Mutating an antibody Fv against copper-exporting P-type ATPase A

The target was copper-exporting P-type ATPase A from Enterobacterales, possibly a single domain of it: MKKRILLLLALVLIAPRLWAENQKVTIDIKAMTCSLCVISINKALRSTDGVIKAKASLKTHQAEVIVPEGFDNQLLLTAISRTGYSGEIQGVVPAP

The starting Fv had a heavy chain (HC) and a light chain (LC), each numbered sequentially as shown: VH: QVQLVQSGAEVKKPGSSVKVSCKASGGNFSNSIISWVRQAPGQGLEYLGEVLPRNDFKNYNKKFKGRVTITADKSTSTAYMELSSLRSEDTAVYYCARVDLDPEDGDETIDYWGQGTMVTVSS VL: DVVMTQSPLSLPVTLGQPASISCRSSQSVEDEDGNNLLNWFQQRPGQSPRRLIYKASNRDSGVPDRFSGSGSGTDFTLKISRVEAEDVGVYYCMQNLYYSTTFGQGTKLEIK

In silico complex, binder last:
Amino acid sequence: MKKRILLLLALVLIAPRLWAENQKVTIDIKAMTCSLCVISINKALRSTDGVIKAKASLKTHQAEVIVPEGFDNQLLLTAISRTGYSGEIQGVVPAP
Amino acid sequence: QVQLVQSGAEVKKPGSSVKVSCKASGGNFSNSIISWVRQAPGQGLEYLGEVLPRNDFKNYNKKFKGRVTITADKSTSTAYMELSSLRSEDTAVYYCARVDLDPEDGDETIDYWGQGTMVTVSS
Amino acid sequence: DVVMTQSPLSLPVTLGQPASISCRSSQSVEDEDGNNLLNWFQQRPGQSPRRLIYKASNRDSGVPDRFSGSGSGTDFTLKISRVEAEDVGVYYCMQNLYYSTTFGQGTKLEIK
Repeated sequence: MKKRILLLLALVLIAPRLWAENQKVTIDIKAMTCSLCVISINKALRSTDGVIKAKASLKTHQAEVIVPEGFDNQLLLTAISRTGYSGEIQGVVPAP
Repeated sequence: QVQLVQSGAEVKKPGSSVKVSCKASGGNFSNSIISWVRQAPGQGLEYLGEVLPRNDFKNYNKKFKGRVTITADKSTSTAYMELSSLRSEDTAVYYCARVDLDPEDGDETIDYWGQGTMVTVSS
Repeated sequence: DVVMTQSPLSLPVTLGQPASISCRSSQSVEDEDGNNLLNWFQQRPGQSPRRLIYKASNRDSGVPDRFSGSGSGTDFTLKISRVEAEDVGVYYCMQNLYYSTTFGQGTKLEIK
């Protein structure tokens, strides 16, 4: 398990880089159970400087956020906290 | 019947602050978005910011950079907008607007607008 | 900021005839679900604004069906199938996908 996680991180670090490659950040949002909450989470994420796109989902209890390479992903968690919810980064992958 | 009643017209000096109130009646104030929009004489509409009273979530137009403070008081169903460091170009009618949201799916229902509050900034 | 550009800025229309107002955004206002976060407002003389259309094509409750919205991405249209005297006023488009929310400059509709 740890060996495969280290391999995946190493592959990401050595993969060929494209110009200005964006990243998709997947964030788990605990206790997000209402549509009004989704609206505020979307607004908070979309109002954060550098965020390109953001979408929270009641179905998955997650948000997917598109940001530039080198973006400080802690800013996304701070943005979510403004809504009264808390997020946890589940994963970061290259975005097309 | 949802109604939004705003506080009365104000005349202010440059450098001072103004606080406009917007009292909502009817509907569910907590399950709404209260937005503030202004209109200078003969000009178009300009967004100032918004609040979702349910969780006190707020957004602001970045052009105002901390000059705008928006609050909501659920116990009185009243929203407030305060604009500080007033300048002559802040002379405008200030509107509050309310969009009620379905708590199940978040669909926007009907929007409502206050009557407007004229704020005149002159020396 | 996303710039919203309306045309025409002045629209004289004969009573009973159709009217069409264009709104163009400097960036796509389509979200990840394909929703276009584009709204249309009407402001009659001396009155507060009133929302007519949200999400590009959905009429607000109580808005007559002679009003319709269409378009996607960066190009949007508000149509009035048959202009009535009460339709006189200024019409604004607005996007609320990007921070900060921005309005078009307005289209003044008049009966000629």

All structures here were computer models, and every effect on binding was predicted from them rather than measured.

Round 1. The first mutations, HC F57I/K58D, were predicted to be severely damaging. HC Phe57 had rested against target Ser40, Lys43, Ala44, Arg82 and Thr83, while the backbone of HC Lys58 hydrogen-bonded to Arg82. The mutant could not be placed reliably on the target, so its contacts were unknown. Losing a broad aromatic ring from this helical surface may have been costly, but the charge reversal next door could also have contributed.

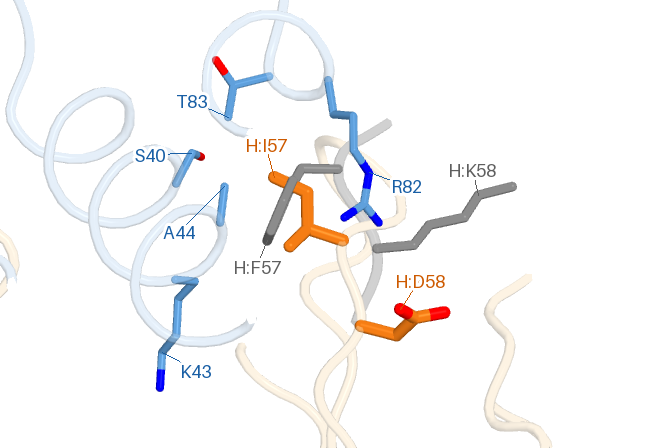
HC F57I/K58D, with old side chains in gray, new ones in orange, and target Ser40, Lys43, Ala44, Arg82 and Thr83 in blue. These views use one predicted model apiece and draw its polar contacts as dashes; the description keeps to bonds found in a majority of the models.

Round 2. HC N31V/N55H/F57S came out far behind the starting design in the prediction. HC Asn31 had lain against target Leu36, and HC Asn55 had hydrogen-bonded to target Ser40 and the Thr83 backbone. Again, no trustworthy binding arrangement emerged. Serine could hardly cover the surface that HC Phe57 had, and histidine might not reproduce an amide's bonding geometry, though neither effect was isolated.

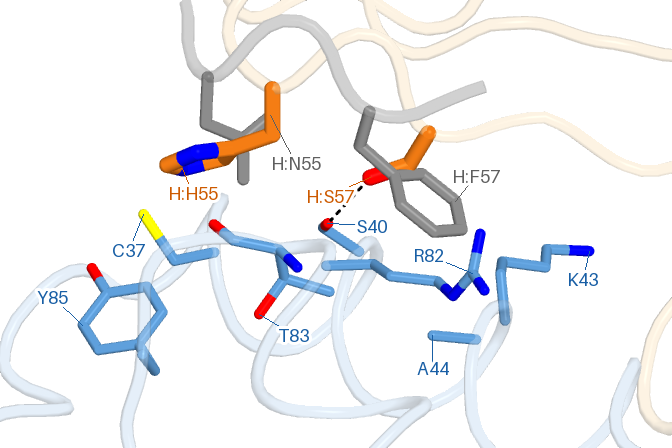
HC N55H/F57S near target Cys37, Ser40, Lys43, Arg82 and Thr83.

Round 3. HC R54F/I110S gave a better predicted binder and was carried forward. In CDR-H2, HC Arg54 had contacted target Leu36, whereas phenylalanine reached Cys34 and Cys37 as well. An uncharged ring plausibly suited this hydrophobic patch better than arginine did. HC position 110, in CDR-H3, had no lasting target contact before or after, but an indirect contribution remained possible.

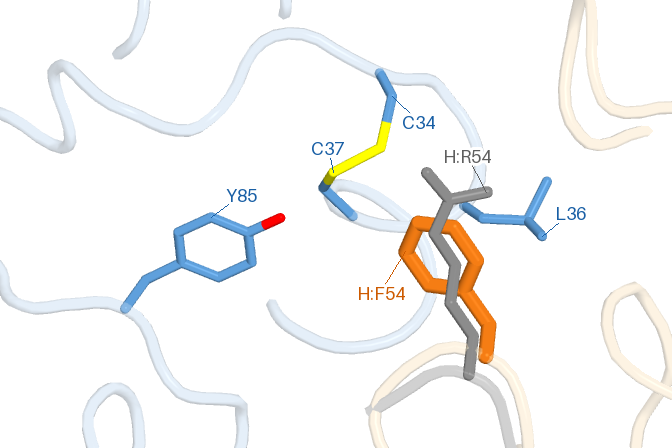
HC R54F with target Cys34, Leu36, Cys37 and Tyr85.

Round 4. The single mutation LC Y99G, in CDR-L3, was predicted to be advantageous and joined the best design so far. Both tyrosine and glycine made a backbone-to-backbone hydrogen bond with target Arg46, so that bond did not need the ring. Elsewhere, HC Lys62 settled against target Asp49. Glycine may have let the loop adopt a more comfortable shape, although the local contacts did not explain the gain.

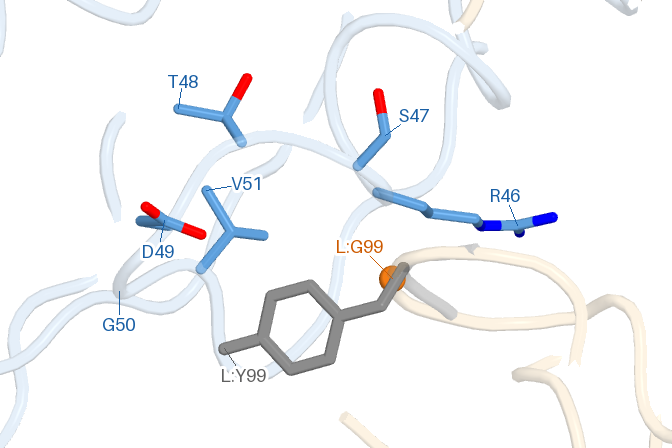
LC Y99G beside the target stretch from Arg46 to Val51.

Round 5. With HC N59T and LC Y98V, the design was a poorer predicted binder. HC Asn59 had hydrogen-bonded to target Ser47 and Arg82, and the shorter threonine held neither. LC Tyr98 had lain against target Arg46, Ile52 and Lys53 and bonded to the Ala54 backbone, while valine only grazed Arg46. LC Glu32 gained bonds to target Arg46 and Ala54, but these apparently could not make up for the losses.

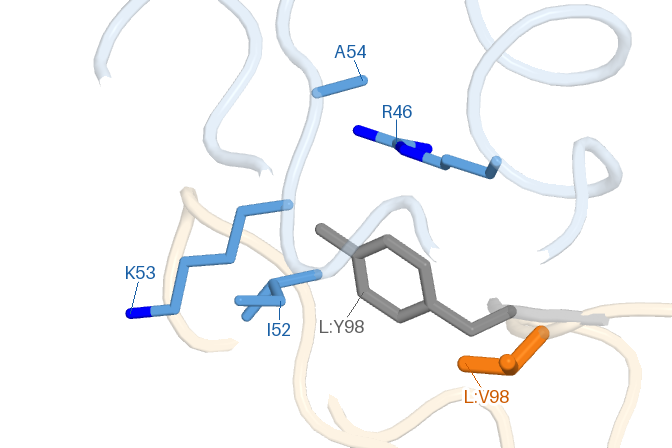
LC Y98V with target Arg46, Ile52, Lys53 and Ala54.

Round 6. HC G106T together with LC D33E fell behind in the prediction. HC Gly106 had brushed target Ser35 and Ile39, but threonine made no consistent contact. LC Glu33 preserved the salt bridge to target Lys55. The backbone bond to target Ser35 passed from HC Glu104 to HC Pro103, and LC Tyr98 lost its packing against target Arg46 and Lys53. The cost may therefore have come from shifts across the interface.

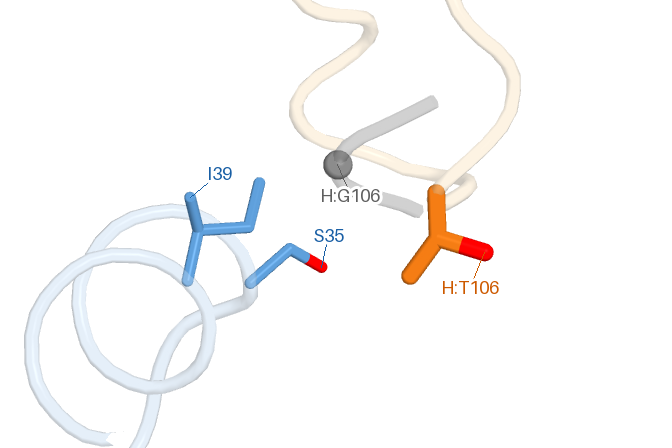
HC G106T near target Ser35 and Ile39.

Round 7. HC N31S/L52V was predicted to be highly damaging. HC Asn31, in CDR-H1, had packed against target Leu36, which serine scarcely reached. HC Leu52 had lightly touched target Leu36 and Ser40, and valine kept only the touch on Ser40. Packing by HC Lys62 and LC Tyr98 also diminished, although LC Glu32 gained bonds. Shortening both side chains may have loosened the fit along the target helix, but such modest changes did not fully explain so large a drop.

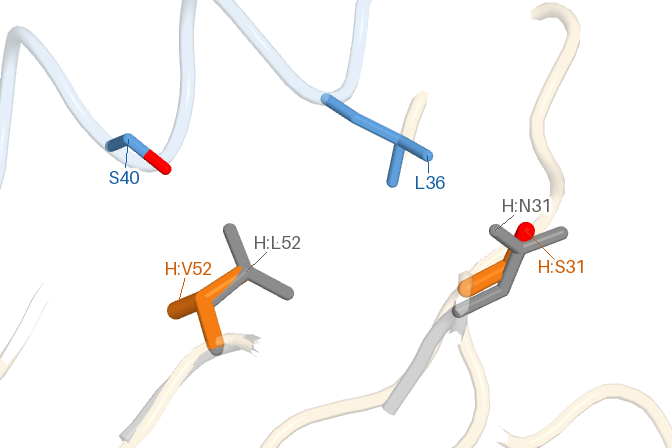
HC N31S/L52V with target Leu36 and Ser40.

Round 8. The next pair, HC N31G/D102S, made a poorer predicted binder. Glycine left only a faint contact with target Leu36, and HC position 102 exchanged a marginal contact with Leu36 for one with Ser35. HC Lys62 and LC Tyr98 again lost packing. As in the previous round, this suggested that HC position 31 needed enough side chain to reach target Leu36, though it was never mutated alone.

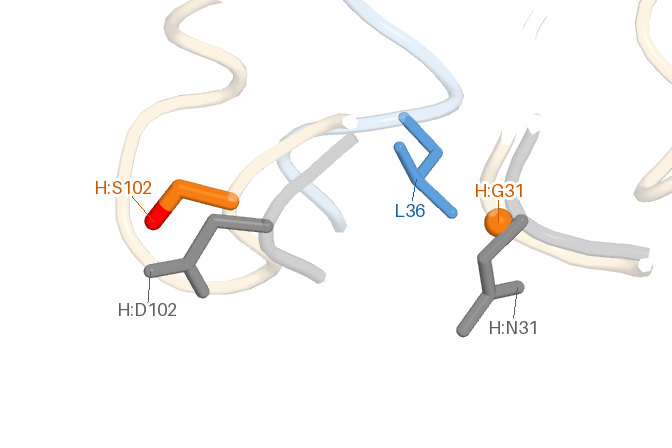
HC N31G/D102S beside target Leu36.

Round 9. LC Y98W was predicted to be tolerated, with essentially no change, and was not kept. Tryptophan retained the packing against target Arg46 and Ile52 but gave up Lys53 and the hydrogen bond to the Ala54 backbone. LC Glu32 gained a salt bridge to target Arg46, while HC Lys62 lost its packing against target Asp49. The gains and losses seemed to cancel, with either aromatic ring able to serve.

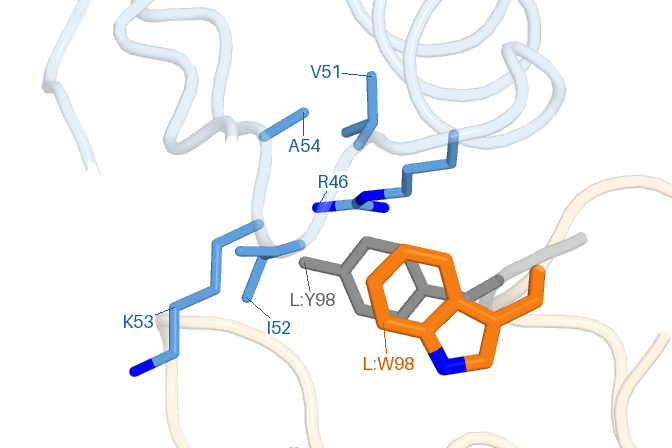
LC Y98W among target Arg46, Val51, Ile52, Lys53 and Ala54.

Round 10. HC D102N combined with LC Y98W/S100P came out ahead in the prediction and became the best design so far. LC Trp98 lay against target Arg46 and Ile52, as in the previous round. HC Asn102 only skimmed target Leu36, like the aspartate before it, and neither serine nor proline at LC position 100 steadily engaged the target. Since tryptophan alone had been neutral, the gain presumably required at least one of its companions. Proline might have stiffened CDR-L3, or removing a charge might have helped CDR-H3, but the contacts did not settle the matter.

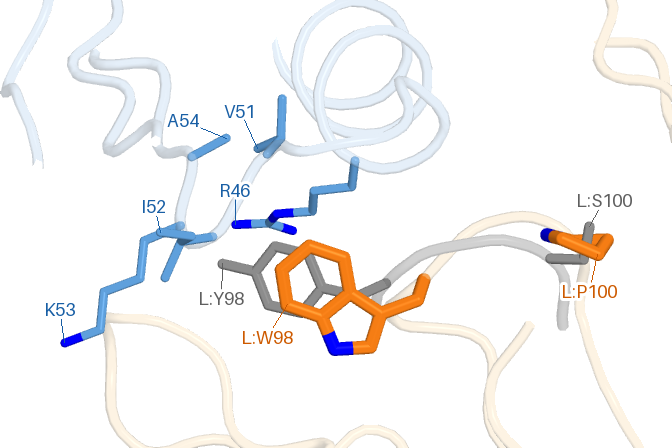
LC Y98W/S100P with target Arg46 and the stretch from Val51 to Ala54.

Round 11. HC E104Y and LC D31Y were together predicted to be damaging. HC Tyr104 kept the backbone bond to target Ser35. LC Asp31 had hardly reached target Arg46, whereas tyrosine hydrogen-bonded to it and packed against both Arg46 and Lys55. However, neighboring LC Asp33 lost its salt bridge to Lys55. At this positively charged patch, extra packing may have been a poor exchange for charge pairing.

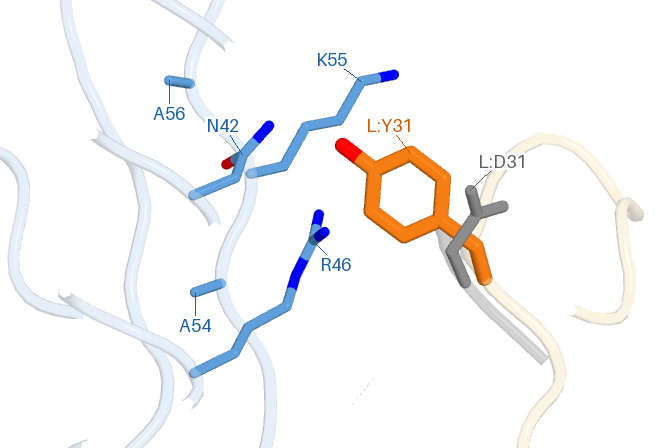
LC D31Y near target Asn42, Arg46, Ala54, Lys55 and Ala56.

Round 12. HC F57L/E104Y/G106W finished behind the best design so far in the prediction. HC Leu57 kept much of phenylalanine's footprint but missed target Lys43, and nearby HC Asn59 lost its bond to target Ser47. In CDR-H3, HC Tyr104 no longer held target Ser35, while HC Trp106 spread over Ser35, Leu36 and Ile39. Other HC residues gained packing too, yet the added hydrophobic contact apparently did not offset the lost ring and hydrogen bonds.

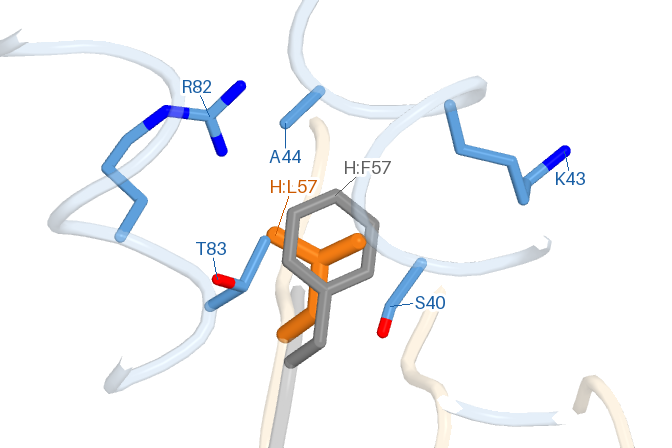
HC F57L with target Ser40, Lys43, Ala44, Arg82 and Thr83.

Round 13. HC P103S with LC L97F came out about level in the prediction, and neither was retained. HC Pro103 had only brushed target Ser35 and Leu36, and serine stayed at the fringe by Ser35. LC Phe97 leaned on target Arg46 just as leucine had. The larger ring found no new partner, which was consistent with the unchanged result.

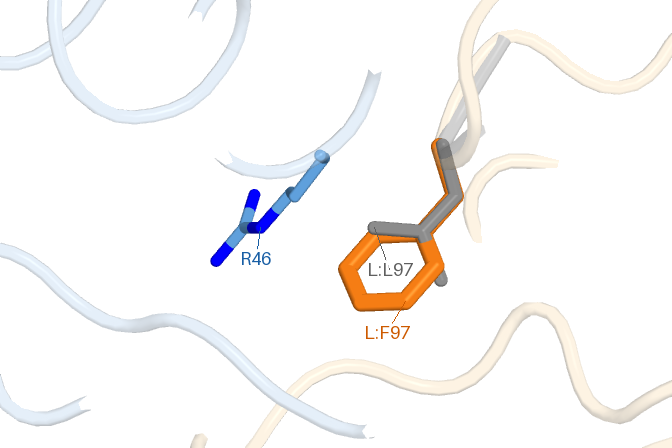
LC L97F beside target Arg46.

Round 14. On its own, HC N102Y yielded neither a better nor a poorer predicted binder, so asparagine stayed. Tyrosine made the same glancing contact with target Leu36, although adjacent HC Leu101 gained packing against target Ile39. None of the residues tried at HC position 102 engaged the target closely, suggesting a peripheral site with room for variation.

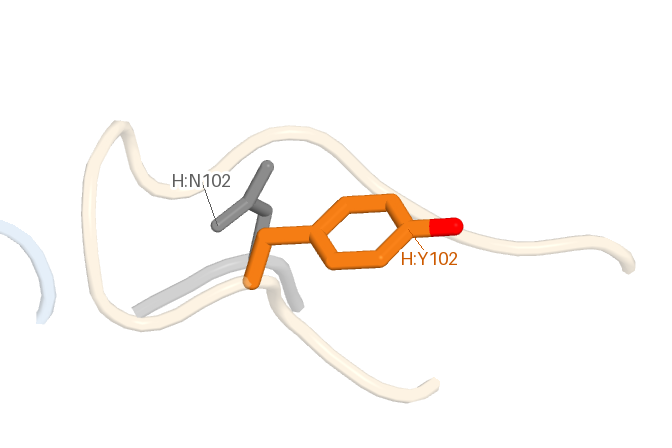
HC N102Y, with no target residue close enough to be drawn.

Round 15. For HC G106S with LC E32R, the predicted effect was damaging. HC Ser106 gained a hydrogen bond to the target Ser35 backbone and packed against Ser35 and Ile39. In CDR-L1, LC Glu32 had formed a salt bridge with target Arg46 and bonded to the Ala54 backbone. Arginine lost both, stayed against target Lys55 and paired with target Glu64 instead. HC Asn55 also lost its bond to target Thr83. Placing a positive charge near Arg46 and Lys55 was a likely liability, though it was not tested separately.

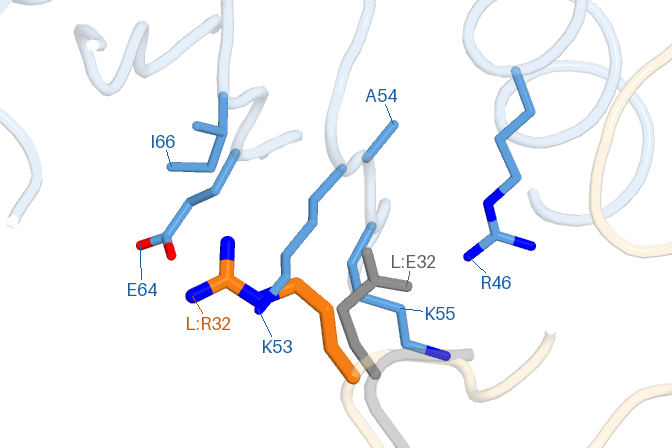
LC E32R among target Arg46, Lys53, Ala54, Lys55 and Glu64.

Round 16. HC F54R/F57Y plus LC W98K produced a poorer predicted binder. Restoring HC Arg54 kept the contact with target Leu36 but gave up Cys34. HC Tyr57 preserved the ring's packing and added a bond to the target Ala44 backbone, while HC Asn59 lost its bond to target Arg82. LC Lys98 replaced aromatic packing against target Arg46 and Ile52 with bonds to the Val51 and Ile52 backbones. The new polar contacts seemed insufficient to replace what had been removed.

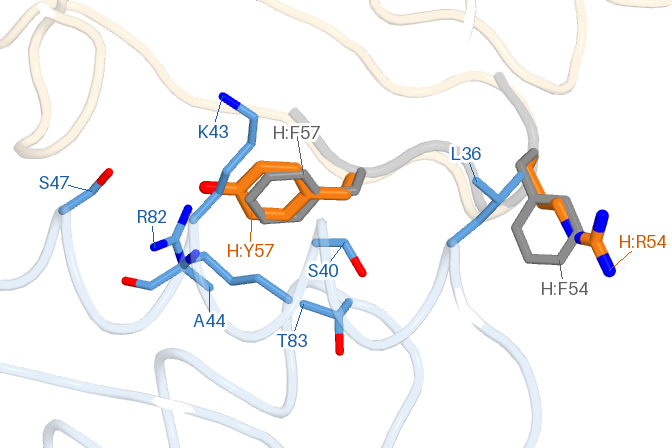
HC F54R/F57Y near target Leu36, Ser40, Lys43, Ala44, Arg82 and Thr83.

Round 17. HC I33L, in CDR-H1, was predicted to be tolerated without improvement and was not adopted. Isoleucine had lightly touched target Ile39 and Lys43, and leucine packed more closely against Lys43 alone. Moving the branch point of a similarly sized hydrophobic side chain apparently just redistributed the contact.

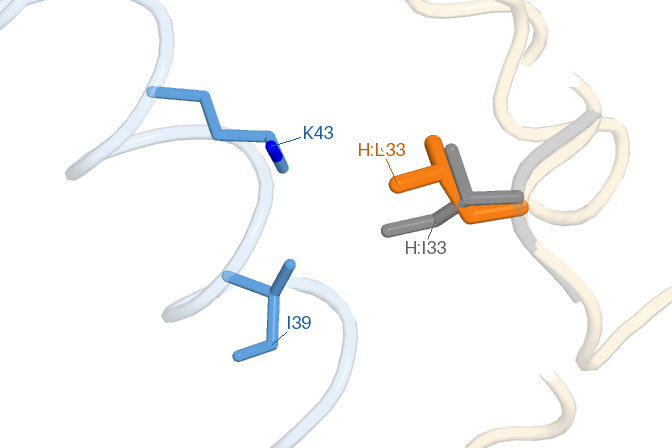
HC I33L with target Ile39 and Lys43.

The best design overall came from round 10. It carried HC R54F/D102N/I110S and LC Y98W/Y99G/S100P, had a confidently modelled interface, and was a far better predicted binder than the start.

Its sequence was: VH: QVQLVQSGAEVKKPGSSVKVSCKASGGNFSNSIISWVRQAPGQGLEYLGEVLPFNDFKNYNKKFKGRVTITADKSTSTAYMELSSLRSEDTAVYYCARVDLNPEDGDETSDYWGQGTMVTVSS VL: DVVMTQSPLSLPVTLGQPASISCRSSQSVEDEDGNNLLNWFQQRPGQSPRRLIYKASNRDSGVPDRFSGSGSGTDFTLKISRVEAEDVGVYYCMQNLWGPTTFGQGTKLEIK

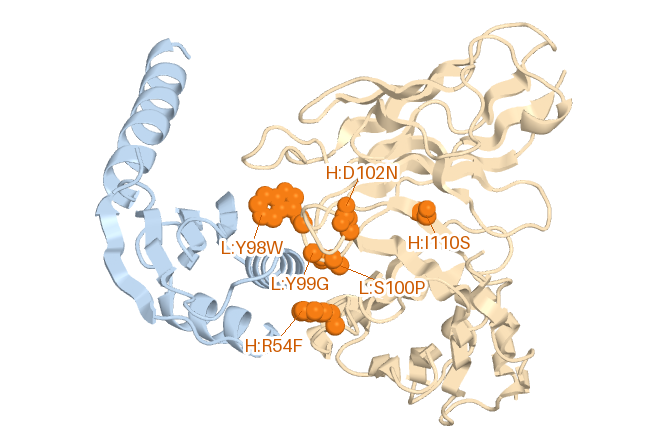
The whole final complex, with the target in pale blue, the binder in pale orange, and side chains that differ from the start as orange spheres.

Against the target's helical face, the predictions favored aromatic packing supported by hydrogen bonds. HC Phe57 covered the surface formed by Ser40, Lys43, Ala44, Arg82 and Thr83, flanked by the amides of HC Asn55 and Asn59. The hydrophobic patch at target Cys34 and Leu36 took HC Phe54, with HC Asn31 and Leu101 also resting on Leu36.

Around target Arg46, the favored design had a hydrophobic residue at LC position 97, tyrosine or tryptophan at 98, and glycine at 99, the only mutation predicted to help on its own. Opposite charges completed the interface: HC Glu50, LC Glu32 and LC Asp33 paired with target Lys43, Arg46 and Lys55 respectively, and HC Lys62 with target Asp49.

The predictions disfavored designs that replaced HC Phe57, shortened HC Asn31 or Asn59, removed the ring at LC position 98, or took negative charge out of CDR-L1. Designs that enlarged HC Gly106 or changed HC Glu104 to tyrosine also fell behind. All of these warnings came from combined mutations, so each applies to a single position only by inference. Overall, the predictions favored keeping the aromatic packing, hydrogen bonds and salt bridges together over trading them for extra contact elsewhere.